Design review of a nanobody against an enterococcal PTS sugar transporter subunit IIA

The starting design is a 113-residue nanobody (VHH), modelled against a largely helical face of subunit IIA of a PTS sugar transporter from an unclassified Enterococcus. All structures here are predictions, and every effect on binding is computed from them rather than measured. Residues are numbered sequentially along each chain, not by an antibody scheme.

Target sequence: MNKKIAIVTHGNLATGFESALKVLIGNQPDVELTAIPAYLEDNQDWKESLRDFFGTIDEEKLNIVFTDIYGGSVNQNTFVEYNEKPMTIITGINLPILMEILLTQFETVAEFTRGLAVIVENSRNQLKISKVEETEDDFFD

Starting nanobody: DVQLQASGGGSVQAGGSLRLSCVASQNILSFWSMGWYRQVPGSQRERVALIGLFAIHYAGSVEGRFTISRDNAKNSIYLQMNNLKPEDSAVYYCRARGRGIYWGQGTQVTVSS

A model of the two together, with the target as the first chain:
């Protein structure tokens, strides 16, 4: 399925994710990505952008809203716009979950929904203390 | 320009096994998603199996029978296909996805009943 995606965050974190994704995966022809930075002084209409996104939900696409802080005002405002639409809200995001979801072709919404808990669990495991991995056979003779 | 060479197709009776291979012309570390698609005449290509950044994704019709694997040192991915059924007959394409999307030439799999 093609994807219709918004990334909605406090400040320019959304455009930062968009920038990083462009570096790592370029423009993906099957992904429509909208970055919505909230609470910028020169952009007082971020809630209108969010409403426009919800007004353009495509039932033939996988529709996803990504937010930054669980329970924060941006996350809460996505639920104000939620109206039993065929879409998913994922919060507390990192770059790995964005890459995994954007690059994976899901056949149906049901397939995506069934697999989502495992994807989220695995993405949390990407936040770790970075260590040099040593092999048990490094020294011989 | 990335070139992908798929191989390992052929004819087999139902219940049999085949192993597909796909070798890339360059280092595959920058391909964050790689996998296999298949197509029967008159239909769109459908996803069979993908190996992503941290997850493997199978079509429901092949789960438990097919296994995708990736060998970065050999710039290759593989599809082990067990318990093959006539409905698995298709042209199989490997795909690499990073900054661009690249397809191999197809390899025919034919499963006779």
């Amino acid at each position: 399925m093609n994807k219709k995606i918004a990334i909605v965050t406090h400040g320019n974190l959304a455009t930062g994710f968009e920038s990083a994704l462009k570096v790592l995966i370029g423009n993906q022809p099957d992904v429509e990505l909208t970055a919505i930075p909230a609470y910028l002084e020169d952009n007082q209409d971020w809630k209108e952008s969010l409403r426009d996104f919800f007004g353009t939900i495509d039932e033939e696409k996988l529709n996803i809203v990504f937010t930054d802080i669980y329970g924060g005002s941006v996350n809460q405002n996505t639920f104000v716009e939620y109206n039993e639409k065929p879409m998913t809200i994922i919060t507390g995001i990192n770059l790995p979950i964005l890459m995994e979801i954007l690059l994976t072709q899901f056949e149906t919404v049901a397939e995506f929904t069934r697999g989502l808990a495992v994807i989220v669990e695995n993405s949390r495991n990407q936040l770790k203390i970075s260590k040099v991995e040593e092999t048990e056979d490094d020294f011989f003779d | 320009d990335v070139q992908l060479q798929a191989s390992g197709g052929g004819s087999v009776q139902a219940g049999g096994s085949l192993r597909l291979s796909c070798v890339a012309s360059q280092n595959i570390l920058s391909f964050w998603s790689m996998g296999w698609y298949r197509q029967v005449p008159g239909s769109q290509r459908e996803r069979v199996a993908l190996i992503g950044l941290f997850a493997i994704h199978y079509a429901g019709s092949v789960e438990g029978r097919f296994t995708i694997s990736r060998d970065n040192a050999k710039n290759s991915i593989y599809l082990q296909m067990n318990n093959l059924k006539p409905e698995d007959s298709a042209v199989y394409y490997c795909r690499a996805r990073g900054r661009g999307i690249y397809w191999g030439q197809g390899t025919q799999v034919t499963v006779s009943s």

The binder's CDR2 lies across two target helices, with Phe54 among target Pro96, Ile97, Glu100, Ile119, Asn122, Ser123 and Gln126, and the backbone of residues 53 to 55 hydrogen-bonded to target Glu100. In CDR1, Trp32 and Ser33 meet target Leu103. CDR3 runs along the target stretch from Lys22 to Asp30, while framework residues Tyr37 and Arg47 hold target Gln105. This design is the first lead, and each variant is made from the current lead and compared with it.

Phe54Tyr probably impairs binding severely. The CDR2 phenylalanine nestles between target Pro96, Ile119 and their neighbours, and with tyrosine the complex cannot be modelled reliably. The added hydroxyl may be hard to accommodate there, though no dependable structure shows this. The starting design remains the lead.

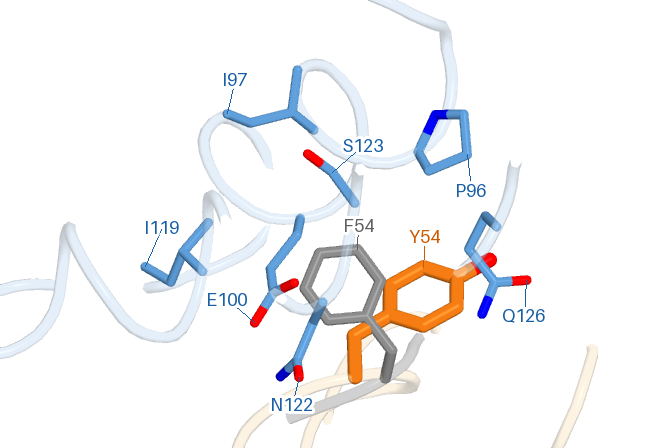
Phe54Tyr, with the old side chain in gray, the new one in orange and target residues, including Pro96, Glu100, Ile119 and Gln126, in blue. The close-ups each come from a single predicted structure, whose polar contacts are dashed; only those that persist from model to model count as bonds in the text.

Leu53Arg/Arg97Gln is a large predicted improvement on the current lead. In CDR2, Arg53 keeps the backbone hydrogen bond to target Glu100 but gives up leucine's contact with target Pro96. In CDR3, Gln97 still hydrogen-bonds to target Gln28 and rests on Leu103, while arginine's salt bridge to target Asp30 and its bond to the Leu102 backbone disappear. Binder Ser33 gains a hydrogen bond to the target Leu103 backbone, and His57 leaves target Thr104. A shorter, neutral residue at 97 may let the loops settle better around Leu103, but the two mutations cannot be credited separately. Both are carried forward.

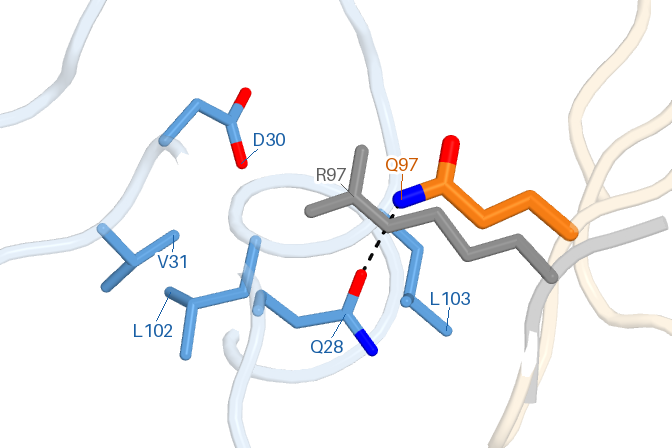
Arg97Gln beside target Gln28, Asp30, Leu102 and Leu103.

With Ser33Arg, the binder is likely much looser than the current lead. The small CDR1 serine hydrogen-bonds to the backbone of target Leu103, and the arginine variant finds no trustworthy placement. A long, charged side chain plausibly lacks room so close to the target's main chain. Serine stays.

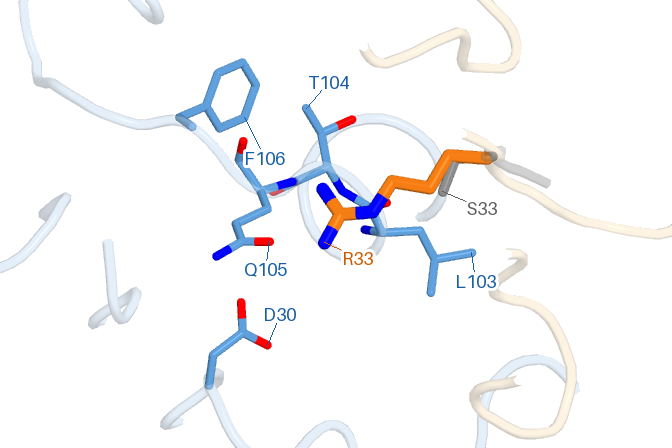
Ser33Arg laid onto the lead's pose, near target Asp30, Leu103, Thr104 and Gln105.

The Ala55Met/Ile101Leu change is predicted to hurt binding. Met55 in CDR2 keeps alanine's backbone bond to target Glu100 and its contact with Ile119, and extends to target Gly115 and Val118. Binder His57 also regains target Thr104. In CDR3, however, Leu101 loses the contact that isoleucine makes with target Pro29. Either that loss or crowding by methionine could outweigh the added surface, and neither mutation is kept.

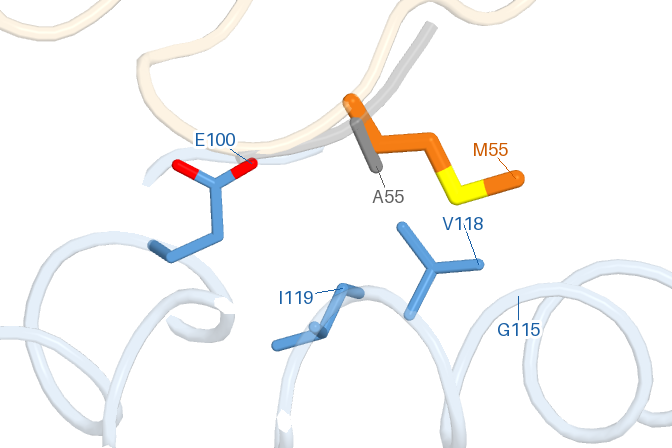
Ala55Met with target Glu100, Gly115, Val118 and Ile119.

Arg95Tyr probably weakens binding greatly. Arg95, at the base of CDR3, only grazes target Gln105, yet tyrosine leaves the complex without a credible arrangement. So slight a contact does not explain the result, although a rigid ring might disturb the surrounding binder residues. The lead is unchanged.

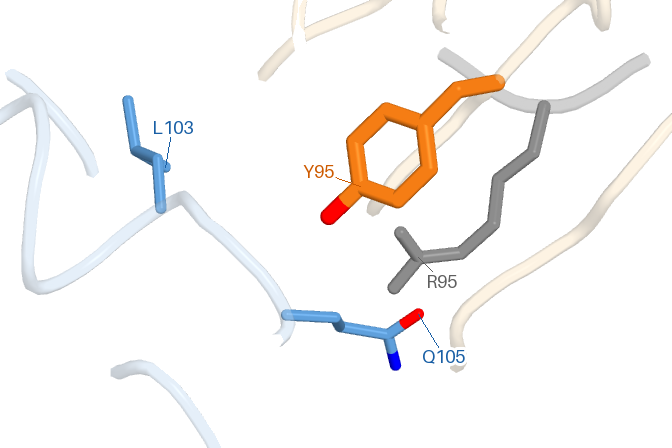
Arg95Tyr near target Leu103 and Gln105.

Ala55Leu/Tyr58Phe is a large predicted regression from the current lead. Like methionine, Leu55 adds contacts with target Gly115 and Val118, and binder His57 again reaches target Thr104. Position 58, also in CDR2, merely brushes target Glu111 with either ring. Across the interface, binder Arg99 loses its hydrogen bond to the target Lys22 backbone. Extra bulk at 55 may shift the binder, but neither variant isolates it. Both mutations are dropped.

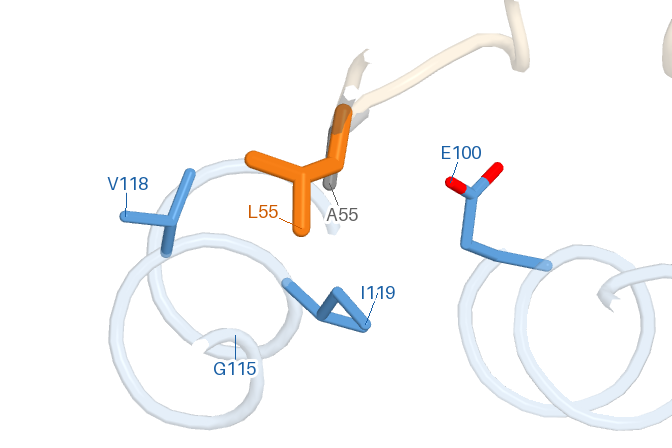
Ala55Leu with target Glu100, Gly115, Val118 and Ile119.

Tyr58Arg likely gives a looser binder than the current lead. Arginine could in principle pair with target Glu111, but it stays as marginal to that residue as tyrosine is, and no salt bridge forms. The contacts offer no explanation for the decline. Tyrosine is retained.

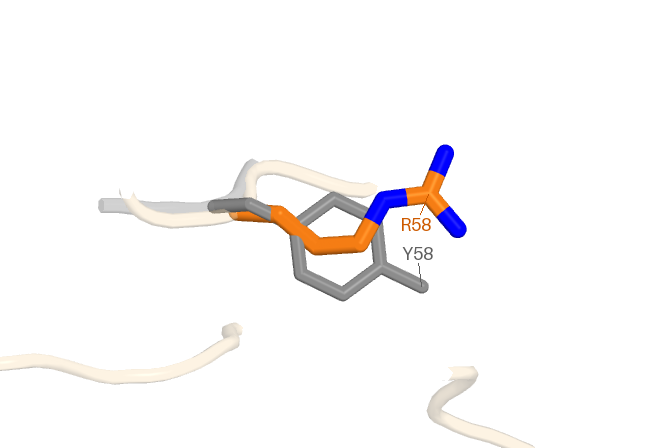
Tyr58Arg, with no target residue close enough to be drawn.

The Trp32Phe/Ser33Leu change is expected to hurt binding badly. In the lead, Trp32 lies against target Pro96, Met99, Glu100 and Leu103 and hydrogen-bonds to Glu100, while Ser33 bonds to the target Leu103 backbone. The variant cannot be placed with any certainty. Neither new side chain can donate a hydrogen bond, and leucine adds bulk where serine sits close, so either mutation could be responsible. Neither is adopted.

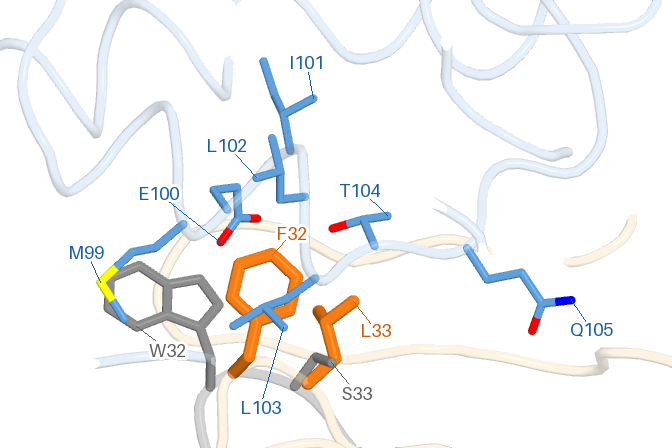
Trp32Phe/Ser33Leu laid onto the lead's pose, beside the target stretch from Met99 to Gln105.

Ser33Asn/Tyr58Asn probably impairs binding to a large degree. Asn33 loses serine's hydrogen bond and only skims target Leu103, and Asn58 remains peripheral to target Glu111. The losses spread: binder Tyr37 no longer rests on target Gln105, Arg47 leaves target Glu107, and the Gly98 backbone lets go of target Gln28. Even a modest polar enlargement at 33 may unseat the binder, though the change at 58 could contribute. The lead stands.

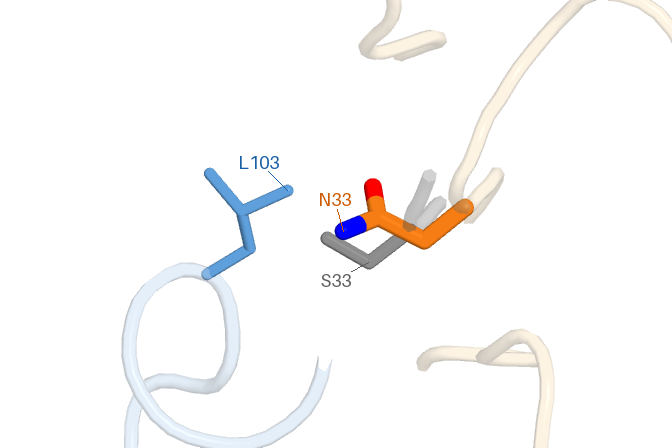
Ser33Asn next to target Leu103.

His57Phe is a predicted improvement on the current lead. At this CDR2 position histidine contacts only target Phe106, whereas phenylalanine also reaches target Thr104, Glu111 and Gly115. The slightly larger, nonpolar ring probably fills the space beside Phe106 better, with glycine's lack of a side chain leaving it room against the helix. Phe57 joins the lead.

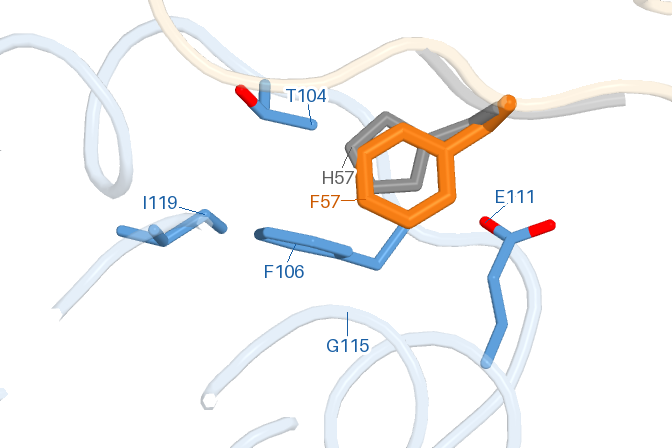
His57Phe among target Thr104, Phe106, Glu111, Gly115 and Ile119.

With Arg99Tyr, the binder is likely tighter than the current lead. The CDR3 arginine hydrogen-bonds to the backbone of target Lys22 and Val23 and touches Leu24 and Ile25. Tyrosine gives up those bonds and lies against target Val23, Ile25 and Gly26. CDR1 adjusts too, with Phe31 gaining target Met99 as Trp32 loses its contacts with target Met99 and Glu100, including the hydrogen bond. A flat ring seems to suit this mostly nonpolar helix end better than a flexible, charged chain. Tyr99 is carried forward.

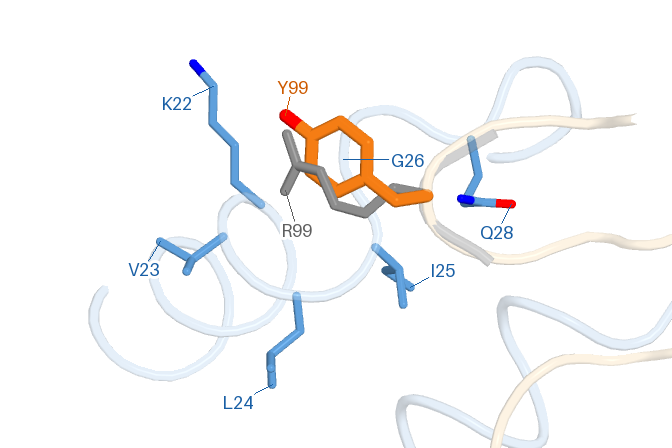
Arg99Tyr along target Lys22 to Gly26, with Gln28 nearby.

The Phe54Tyr/Gly98Asp change is predicted to hurt binding heavily. On this lead Tyr54 can be placed, and it reproduces phenylalanine's contacts, including backbone bonds to target Glu100 and Asn122. Asp98 in CDR3 loses glycine's backbone bond to target Gln28. Binder Phe31, Ser33 and Tyr99 also lose contact with target Met99, Leu103 and Val23 respectively, although Trp32 picks up Leu103. The visible damage suggests that aspartate disturbs CDR3, but Phe54Tyr fared poorly alone and may share the blame. Both are discarded.

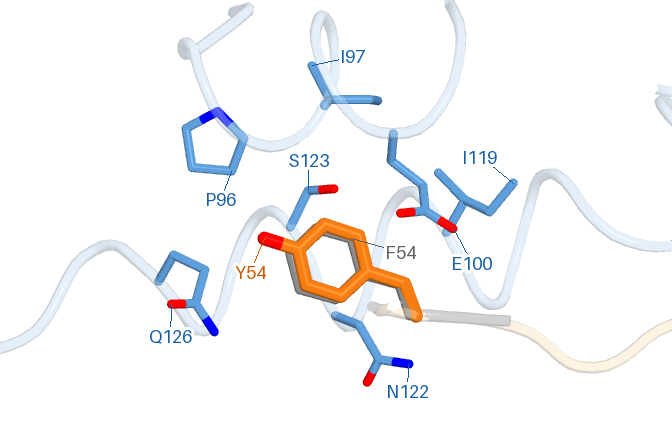
Phe54Tyr with target Pro96, Glu100, Asn122, Ser123 and Gln126.

Phe31Ile/Gly98Val probably impairs binding. Phe31 in CDR1 bridges target Ile25 and Met99, and the shorter isoleucine holds neither. Val98 preserves the backbone bond to target Gln28, but its neighbours Tyr99 and Ile101 slip off target Val23 and Pro29. Binder Trp32 recovers contacts with target Pro96, Met99 and Glu100, evidently without making up the difference. The missing ring and a stiffer CDR3 are both plausible causes, and the lead keeps Phe31 and Gly98.

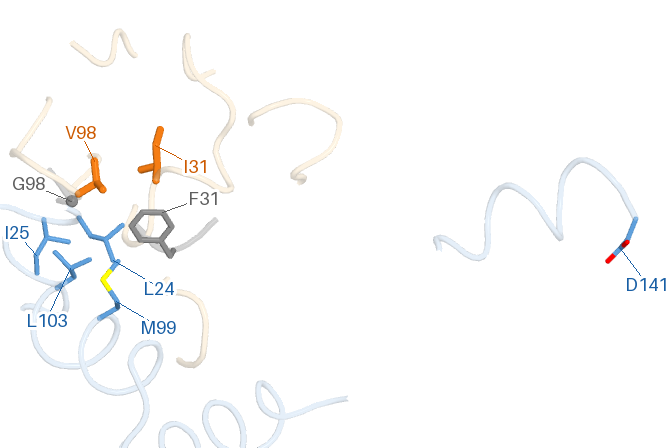
Phe31Ile/Gly98Val near target Leu24, Ile25, Met99, Leu103 and Asp141.

Phe54Leu shows essentially no predicted change from the current lead. Leucine keeps the backbone bonds to target Glu100 and Asn122 and still contacts Ser123, trading target Pro96 and Gln126 for Ile119. Taken with the tyrosine variants, this suggests that the site needs a nonpolar side chain more than an aromatic one. With no clear gain, Phe54 stays.

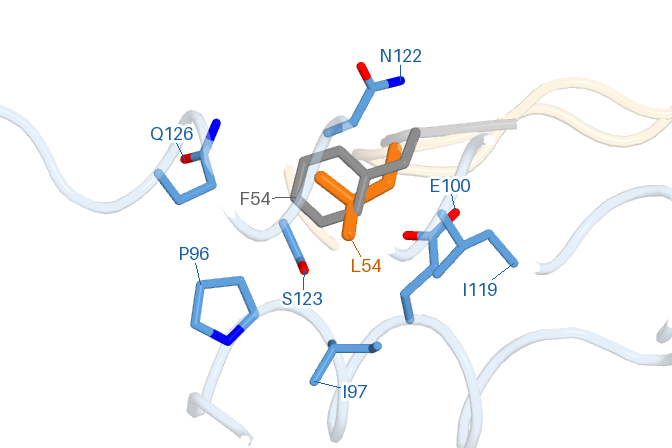
Phe54Leu with target Pro96, Glu100, Ile119, Asn122, Ser123 and Gln126.

Phe31Tyr/Phe57Ser likely makes the binder far looser than the current lead. No reliable complex emerges, so the new contacts are unknown. Serine is probably too small to cover the patch around target Phe106 and Gly115, and tyrosine would bring a hydroxyl toward the nonpolar target Ile25 and Met99. Their effects cannot be separated, and both phenylalanines remain.

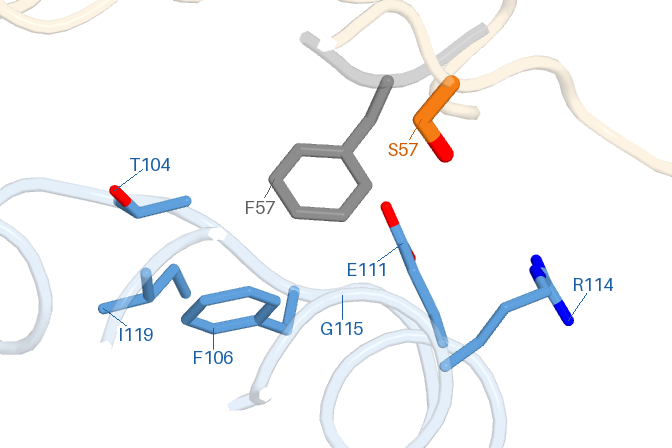
Phe57Ser beside target Thr104, Phe106, Glu111, Arg114 and Gly115.

The Ser30Asn/Phe57His change is expected to hurt binding sharply. Ser30 in CDR1 has no lasting contact with the target, while Phe57 covers target Thr104, Phe106, Glu111 and Gly115. The variant's position on the target is too uncertain to interpret. Returning to histidine plausibly forfeits the gain from phenylalanine, but earlier leads docked with His57, so Asn30 or the combination may also matter. Neither mutation is kept.

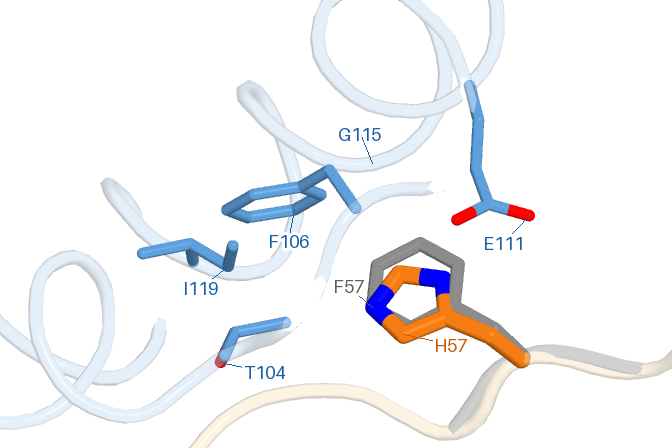
Phe57His laid onto the lead's pose, with target Thr104, Phe106, Glu111, Gly115 and Ile119.

The best design overall is Leu53Arg/His57Phe/Arg97Gln/Arg99Tyr. It is predicted to bind far better than the starting design, and its interface is modelled with confidence.

Final nanobody: DVQLQASGGGSVQAGGSLRLSCVASQNILSFWSMGWYRQVPGSQRERVALIGRFAIFYAGSVEGRFTISRDNAKNSIYLQMNNLKPEDSAVYYCRAQGYGIYWGQGTQVTVSS

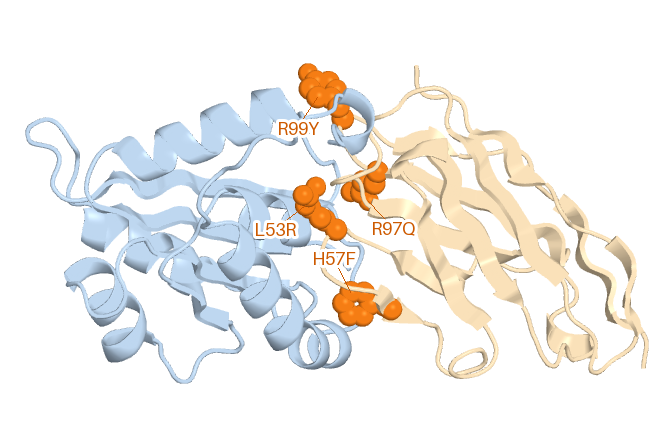
The whole final complex, with the target in pale blue, the binder in pale orange and the side chains that differ from the start as orange spheres.

Against this target, the predictions favor nonpolar coverage anchored by backbone hydrogen bonds. Binder residues 53 to 55 bond to target Glu100 through their main chain, and position 54 takes phenylalanine or leucine beside target Asn122 and Ser123. The clearest gains from single mutations are aromatic rings: Phe57 against target Phe106 and Gly115, and Tyr99 against target Val23, Ile25 and Gly26. Arg53 and Gln97 are favored as a pair, even at the cost of a salt bridge. The model also has binder Phe31 on target Ile25 and Met99, Ile101 on target Pro29, and framework Arg47 paired with target Glu111.

The predictions favor keeping the binder's small residues small: Ser33 against target Leu103 and, on the evidence of paired mutations only, Ala55 by target Ile119 and Gly98 by target Gln28. They argue against tyrosine at 54 and against a small or polar residue at 57. They also caution against treating binder Arg95 and Tyr58 as free positions, since each hardly meets the target and yet the single mutation tried at each lowers predicted binding.